# Editing a nanobody against a Bradyrhizobium HigB toxin

The target is a type II toxin-antitoxin system HigB family toxin from Bradyrhizobium sp.

Target sequence: MVVIGTDIVERFFAERAGHRGIDAARAQYRAWLAIAEASEWRTPQDVKRSHPKASILKGGRVVFNIKANDYRLIALVQYRDGVLMIRFFGDHDDYDKVDAETV

Starting nanobody, numbered sequentially along the chain: QVQLQESGGGLVQAGSSLRLACAATGSSFGIMDMGWYRQAPGKQRGMVAIINSSGRKKYADSVKGRFTISRDNAKNTVYLQMNSLKPEDTATYYCHAMVNVVSPGQNHFLSYWGQGTQVTVSS

Computed backbone of the complex, before any changes:
Amino acid sequence: MVVIGTDIVERFFAERAGHRGIDAARAQYRAWLAIAEASEWRTPQDVKRSHPKASILKGGRVVFNIKANDYRLIALVQYRDGVLMIRFFGDHDDYDKVDAETV
Amino acid sequence: QVQLQESGGGLVQAGSSLRLACAATGSSFGIMDMGWYRQAPGKQRGMVAIINSSGRKKYADSVKGRFTISRDNAKNTVYLQMNSLKPEDTATYYCHAMVNVVSPGQNHFLSYWGQGTQVTVSS
Repeated sequence: MVVIGTDIVERFFAERAGHRGIDAARAQYRAWLAIAEASEWRTPQDVKRSHPKASILKGGRVVFNIKANDYRLIALVQYRDGVLMIRFFGDHDDYDKVDAETV
Repeated sequence: QVQLQESGGGLVQAGSSLRLACAATGSSFGIMDMGWYRQAPGKQRGMVAIINSSGRKKYADSVKGRFTISRDNAKNTVYLQMNSLKPEDTATYYCHAMVNVVSPGQNHFLSYWGQGTQVTVSS
């Protein structure tokens, strides 16, 4: 997949530099990114096969867990074009404040 | 805010080349994910080419081998080199950018679109 929107995630980590566990979270995000960039997800089933704990939502949206359940990454997946747009990244509290189907 | 200005469109004969440019200006400069989309009359807007912040590229199948996307990060400008143009490439070409939210406390992207540049390819 071509992944766009990585800036918001790197900014999230930069703003929290020195916080407990943030370096581990960034490492696990980058592991996720490497898998996504190496993958050709053509259907939601391909995403679930790759990431069984991911939530498939309407409108091409997928919610990924980063560092177990600590963080949520909301992606808009354009399966036809092989493009993944990161729309949101945040912790559990940040995630409760957004509509994953419309962000 | 970000402003996108497209240039380089025009009327050309089939088999010709054109180079589109999209300059990004505004107060929120960073590494942007940028791309080109096109819309012909009576059709939906479709992806042509994307270049992400790390320089990874994706092309629509209809333009692979003919079109090349590139970026000059120093100028915040993305280019579309269009070779071997065909009448079916006739469309309005739109620049797209995804940019970090400028306002504090927001964790999402904004999409910005240019006004478009017309490319017309005559047989």

All structures and binding effects here are computed, and none has been measured.

## The CDR2 side of the interface

The first edit is Arg56Asn. The binder's Arg56 rests against the target's Glu37, forming a salt bridge and a hydrogen bond to its backbone. With Arg56Asn, the binder may well bind just as before. Asn56 only grazes the target's Val2 and Glu37, while the binder's Val102 picks up the target's Arg11. The salt bridge seems dispensable, perhaps because water competes for exposed charges. The starting design remains the current lead.

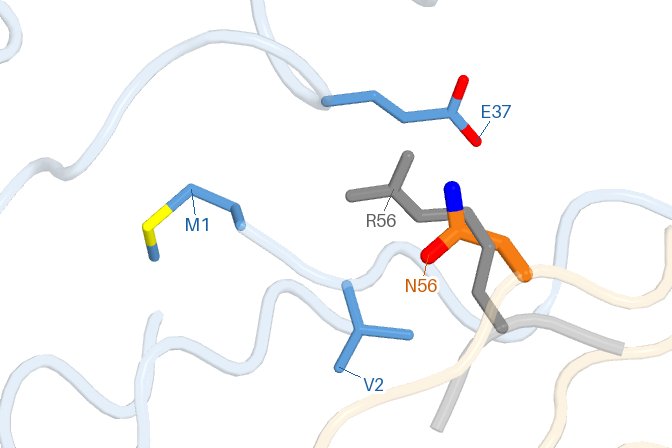
Arg56Asn near the target's Val2 and Glu37, with the old side chain gray, the new one orange and target residues blue. The close-ups each come from a single predicted structure, whose polar contacts are dashed; the discussion ignores those that don't recur across predictions.

The next variant pairs Ser53Phe in CDR2 with Asn107Gln in CDR3. Ser53 brushes the target's Thr6 and Asp7, and Asn107 lies against its Ile8. Should both edits be made, recognition is predicted to deteriorate. No reliable binding geometry emerges, so contacts cannot explain the loss. A phenyl ring may fit poorly beside those polar residues, but either edit could be responsible, and neither is kept.

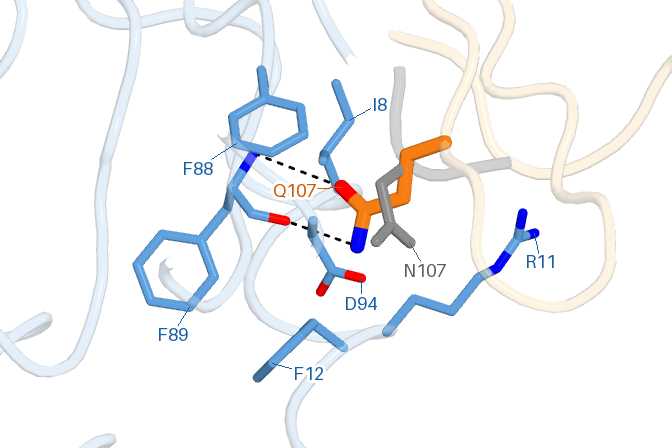
Asn107Gln with the target's Ile8, Arg11, Phe12 and Phe89.

## CDR3 along the target's strands and helix

Phe109Gly removes a CDR3 ring that sits on the target's Gly5 and Ile8. Set against the current lead, this variant is predicted to bind tighter. Gly109 makes a backbone-to-backbone hydrogen bond with the target's Arg87, a strand residue. Elsewhere, the binder's Met32 reaches the target's Gly5 and Asp7, its Tyr37 hydrogen-bonds to the target's Gln78, and its Asp33 is no longer close to the like-charged target Asp7. The ring was probably holding the loop away from the strand. This variant becomes the current lead.

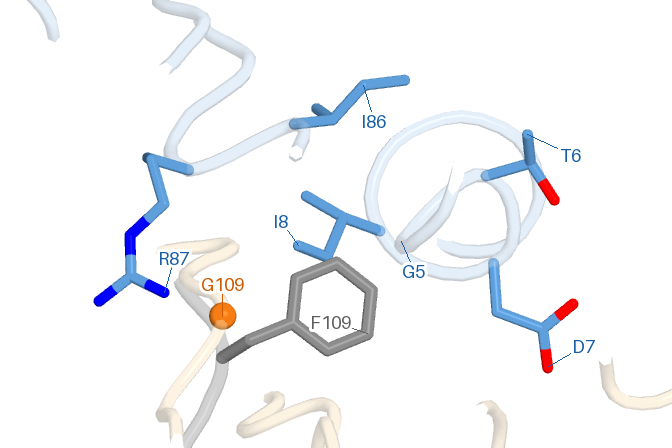
Phe109Gly with the target's Gly5, Ile8 and Arg87.

Next comes Asn107His. The binder's Asn107 now touches the target's Ile8 and Phe12, hydrogen-bonds to the Ile8 backbone, and pairs main chains with Phe89. After the edit, the binder is expected to hold on about as tightly as the current lead. His107 keeps Phe12 and Phe89 but trades Ile8 for a hydrogen bond to the target's Glu15. That looks like an even exchange, and Asn107 stays.

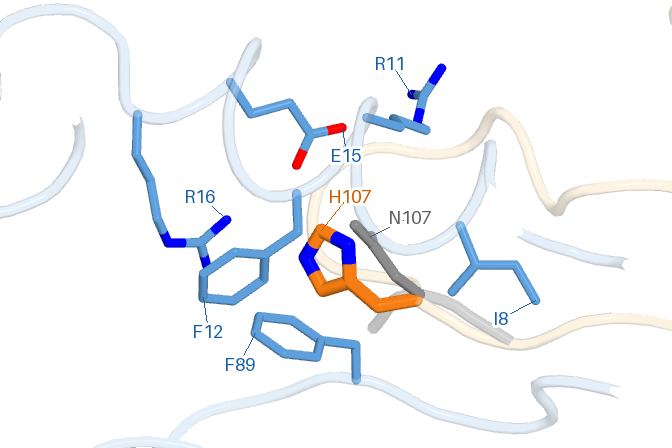
Asn107His with the target's Ile8, Phe12, Glu15 and Phe89.

Met98Lys changes a CDR3 residue nestled against the target's Ile4 and Met85. Predicted binding deteriorates sharply, and the complex cannot be modelled with confidence. Lysine is about as long as methionine, but burying its charge on a hydrophobic patch means shedding water with little in return, which is the likely problem. Met98 is retained.

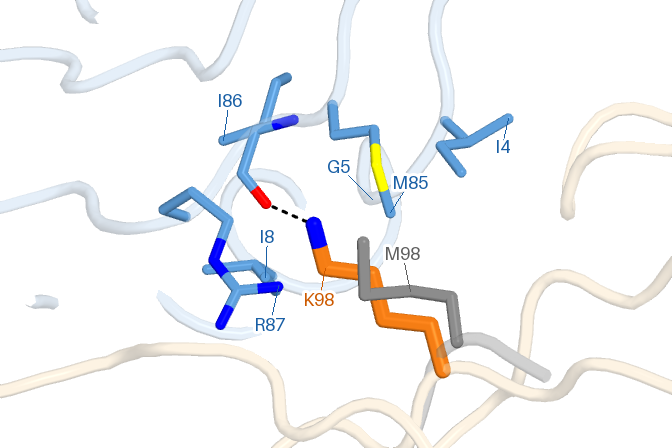
Met98Lys with the target's Ile4, Gly5 and Met85.

Gly109Pro alters the binder residue whose backbone pairs with the target's Arg87. With proline there, the binder may well bind just as before. Proline has no amide hydrogen and the main-chain pairing goes, but Pro109 leans on Arg87 and still hydrogen-bonds to it through its own backbone. The binder's Asn107 also loses the target's Phe12 and Phe89. Compactness at 109 may matter more than any particular bond. The current lead keeps glycine.

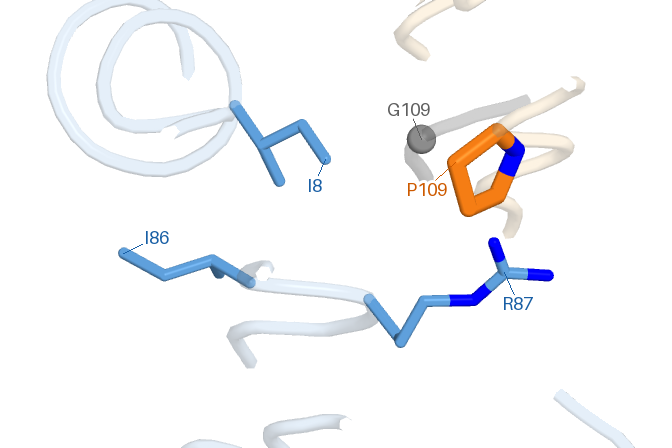
Gly109Pro with the target's Ile8, Ile86 and Arg87.

Gly109Trp and Ser111Trp together replace two small binder residues that hydrogen-bond to the target's Arg87. Should these edits be made, recognition is expected to deteriorate badly. The prediction settles on no dependable arrangement. Two indole rings plausibly crowd CDR3 off the strand, though their effects cannot be separated. Both are dropped.

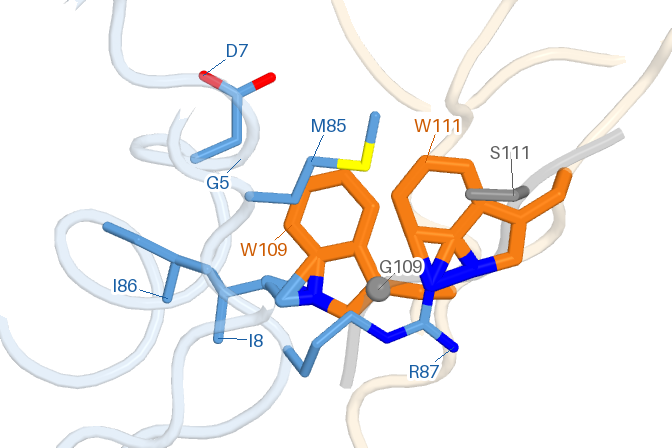
Gly109Trp and Ser111Trp with the target's Ile8, Met85 and Arg87.

Another variant combines Met32Asn in CDR1 with Asn107Asp and His108Trp. On the target, Met32 touches Gly5 and Asp7, Asn107 engages Ile8, Phe12 and Phe89, and His108 lies against Phe88 and Val103. Compared with the current lead, the variant is predicted to bind far more weakly. Asn32 keeps only Asp7. Asp107 stays on Phe12 but loses the Phe89 pairing and sits near the negative Glu15, while Trp108 merely skims Ile8 and Arg87. Repulsion and a displaced loop could both contribute, and none of these edits is kept.

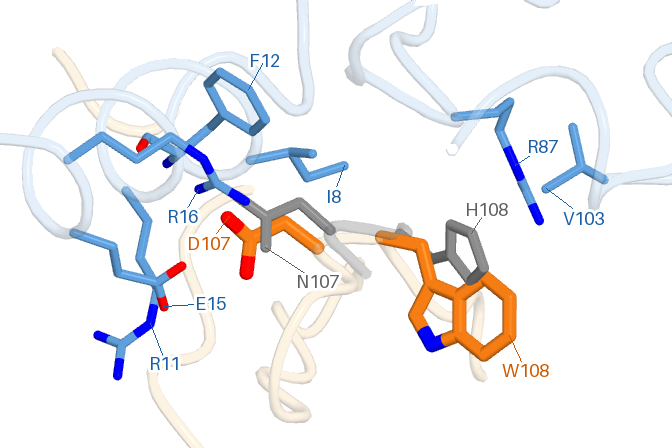
Asn107Asp and His108Trp with the target's Phe12, Glu15, Arg87 and Val103.

## Around the target's N-terminal strand and helix

Asn52Lys changes a CDR2 residue that has no steady target contact in the current lead. After the edit, the modelled binder holds on more tightly. Lys52 hydrogen-bonds to the target's Val3 backbone and to Thr6, although the binder's Tyr37 loses its bond to the target's Gln78. The longer side chain presumably reaches acceptors that asparagine cannot reliably engage. Unlike position 98, this spot offers lysine polar partners. The edit joins the current lead.

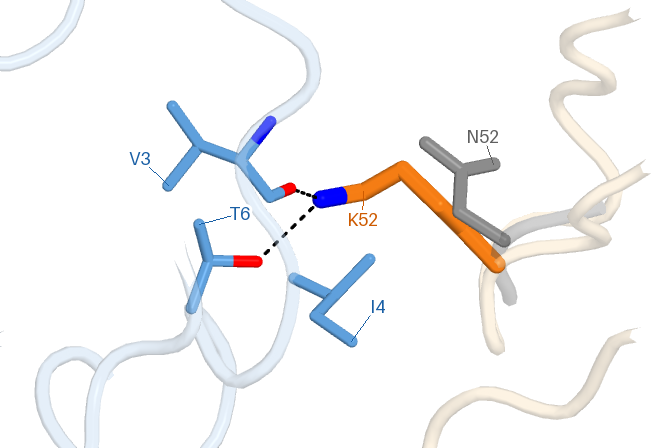
Asn52Lys with the target's Val3, Ile4 and Thr6.

Met32Lys comes with Asn107Phe. The binder's Met32 touches the target's Asp7 and Ile8, while Asn107 touches Phe12 and pairs with Phe89. Predicted binding remains comparable. Lys32 contacts only Asp7, whereas Phe107 spreads over the target's Arg11, Phe12, Glu15 and Arg16 and keeps the backbone pairing. There is evidently room for a ring at 107, but the wider contact brings no net gain in this combination. The current lead is unchanged.

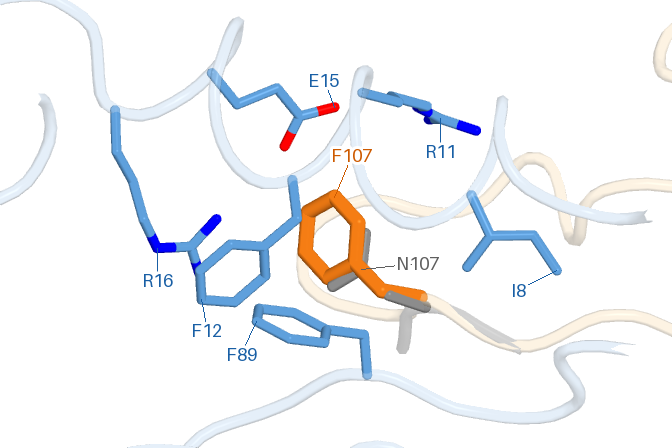
Asn107Phe with the target's Arg11, Phe12, Glu15, Arg16 and Phe89.

## CDR3 over the target's Met85 and Arg87

Gly109Tyr is paired with Ser111Glu. The binder's Gly109 hydrogen-bonds through its backbone to the target's Arg87, and Ser111 only brushes Met85 and Arg87. With these edits, the binder may well bind much less avidly. Glu111 forms a salt bridge with Arg87, but Tyr109 gives up that residue to lie on the target's Gly5 and Ile8, hydrogen-bonding to their backbones and to that of Asp7. The binder's His108 also loses the target's Phe88. The resemblance to the original Phe109 makes the ring the likelier culprit. The variant is discarded.

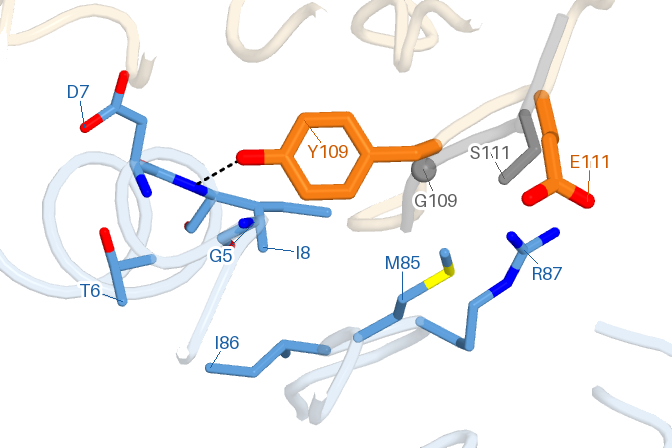
Gly109Tyr and Ser111Glu with the target's Gly5, Ile8, Met85 and Arg87.

Met98Leu, Asn100Pro and Asn107His then arrive together. On the target, Met98 covers Ile4, Gly5 and Met85, Asn100 touches Ile8, and Asn107 meets Phe12 and Phe89. Should all three be made, recognition is predicted to improve. Leu98 covers the same patch, Pro100 touches both Asp7 and Ile8, and His107 adds a hydrogen bond to Glu15. The binder's Tyr37 regains the target's Gln78, while Met32 loses its contacts. Leucine preserves the hydrophobic fit and proline may stiffen the loop. His107 alone made no clear difference earlier, but no single edit can be credited. All three enter the current lead.

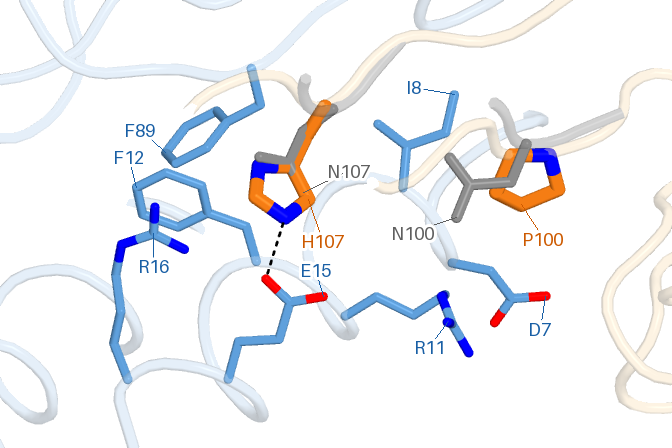
Asn107His and Asn100Pro with the target's Asp7, Ile8, Phe12 and Glu15.

The following variant joins Lys58Phe in CDR2 with Ser111Glu. Lys58 rests on the target's Val2, and Ser111 hydrogen-bonds to its Arg87. Against the current lead, the variant is computed to bind tighter. Phe58 offers Val2 a nonpolar face, and Glu111 lies on the target's Met85 while forming a salt bridge with Arg87. The binder's Val102 also gains a backbone hydrogen bond to the target's Arg11. Either edit could supply the gain, and both are carried forward. Glu111's presence here strengthens the suspicion that Tyr109 caused the earlier loss.

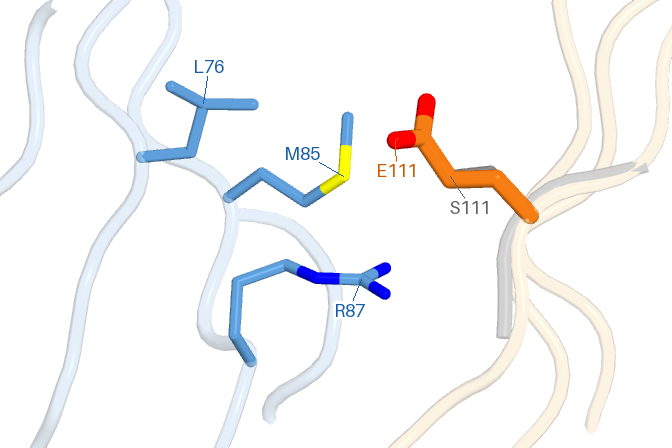
Ser111Glu with the target's Leu76, Met85 and Arg87.

## The rim of the interface

Gln106Leu and Leu110Phe alter two CDR3 residues: Gln106 has no stable target contact, and Leu110 just grazes the target's Arg87. Afterwards, the binder is expected to hold on about as tightly as the current lead. Neither new side chain engages any further, although the binder's Gly105 and His107 form hydrogen bonds to the target's Glu15. Hydrophobic groups probably add little when they have nothing to cover. Neither edit is adopted.

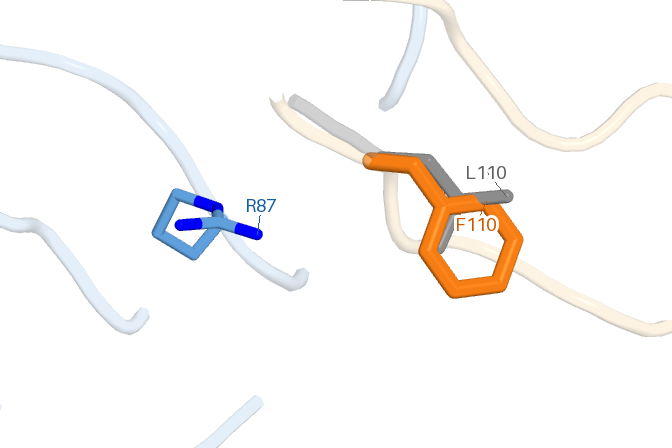
Leu110Phe beside the target's Arg87.

His108Leu replaces the binder ring lying against the target's Phe88 and Val103. Modelled binding remains comparable. Leu108 keeps Phe88 but loses Val103, and a few neighbouring contacts shift. A medium-sized side chain that still reaches Phe88 may be enough. His108 stays.

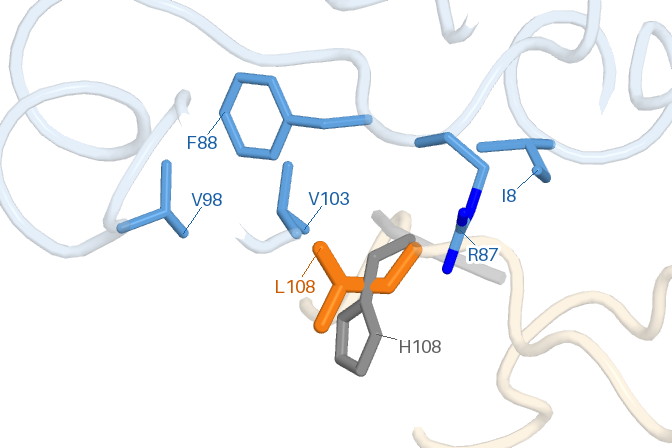
His108Leu with the target's Arg87, Phe88 and Val103.

Met32Trp enlarges a CDR1 residue that by now has no consistent target contact. With this edit, the binder may well bind just as before. Trp32 finds no steady partner either, which probably explains the indifference, and Met32 is retained.

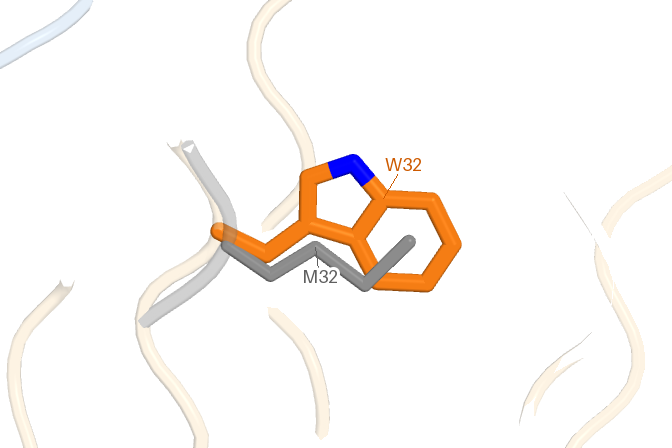
Met32Trp, with no target residue close enough to be drawn.

## What this target wants from a binder

The best design carries Asn52Lys, Lys58Phe, Met98Leu, Asn100Pro, Asn107His, Phe109Gly and Ser111Glu. It is predicted to bind far better than the starting nanobody, with a confidently modelled interface.

Final sequence: QVQLQESGGGLVQAGSSLRLACAATGSSFGIMDMGWYRQAPGKQRGMVAIIKSSGRKFYADSVKGRFTISRDNAKNTVYLQMNSLKPEDTATYYCHALVPVVSPGQHHGLEYWGQGTQVTVSS

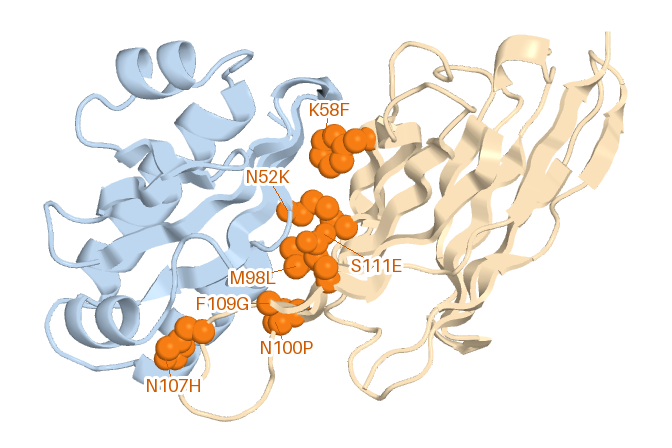
The final complex, with the target pale blue, the binder pale orange and side chains that differ from the start as orange spheres.

The predictions favor a CDR3 that lies close to the target's strand, with binder positions 107 and 109 pairing with the backbones of the target's Phe89 and Arg87. That calls for glycine or proline at 109. They also favor leucine or methionine at binder position 98 over the target's Ile4 and Met85, and lysine at 52 reaching the target's Val3 and Thr6.

Supported only in combination are the binder's Phe58 on the target's Val2, Pro100 against Asp7 and Ile8, and Glu111 beside Arg87. Binder position 107 accepts asparagine, histidine or phenylalanine against the target's Phe12, and 108 accepts histidine or leucine against its Phe88.

The predictions argue against aromatic bulk at binder position 109 and lysine at 98. Less certainly, they disfavor an acid at 107 near the target's Glu15 and large rings at 53, 108 or 111. Extra hydrophobicity at 32, 106 or 110 brings no predicted benefit.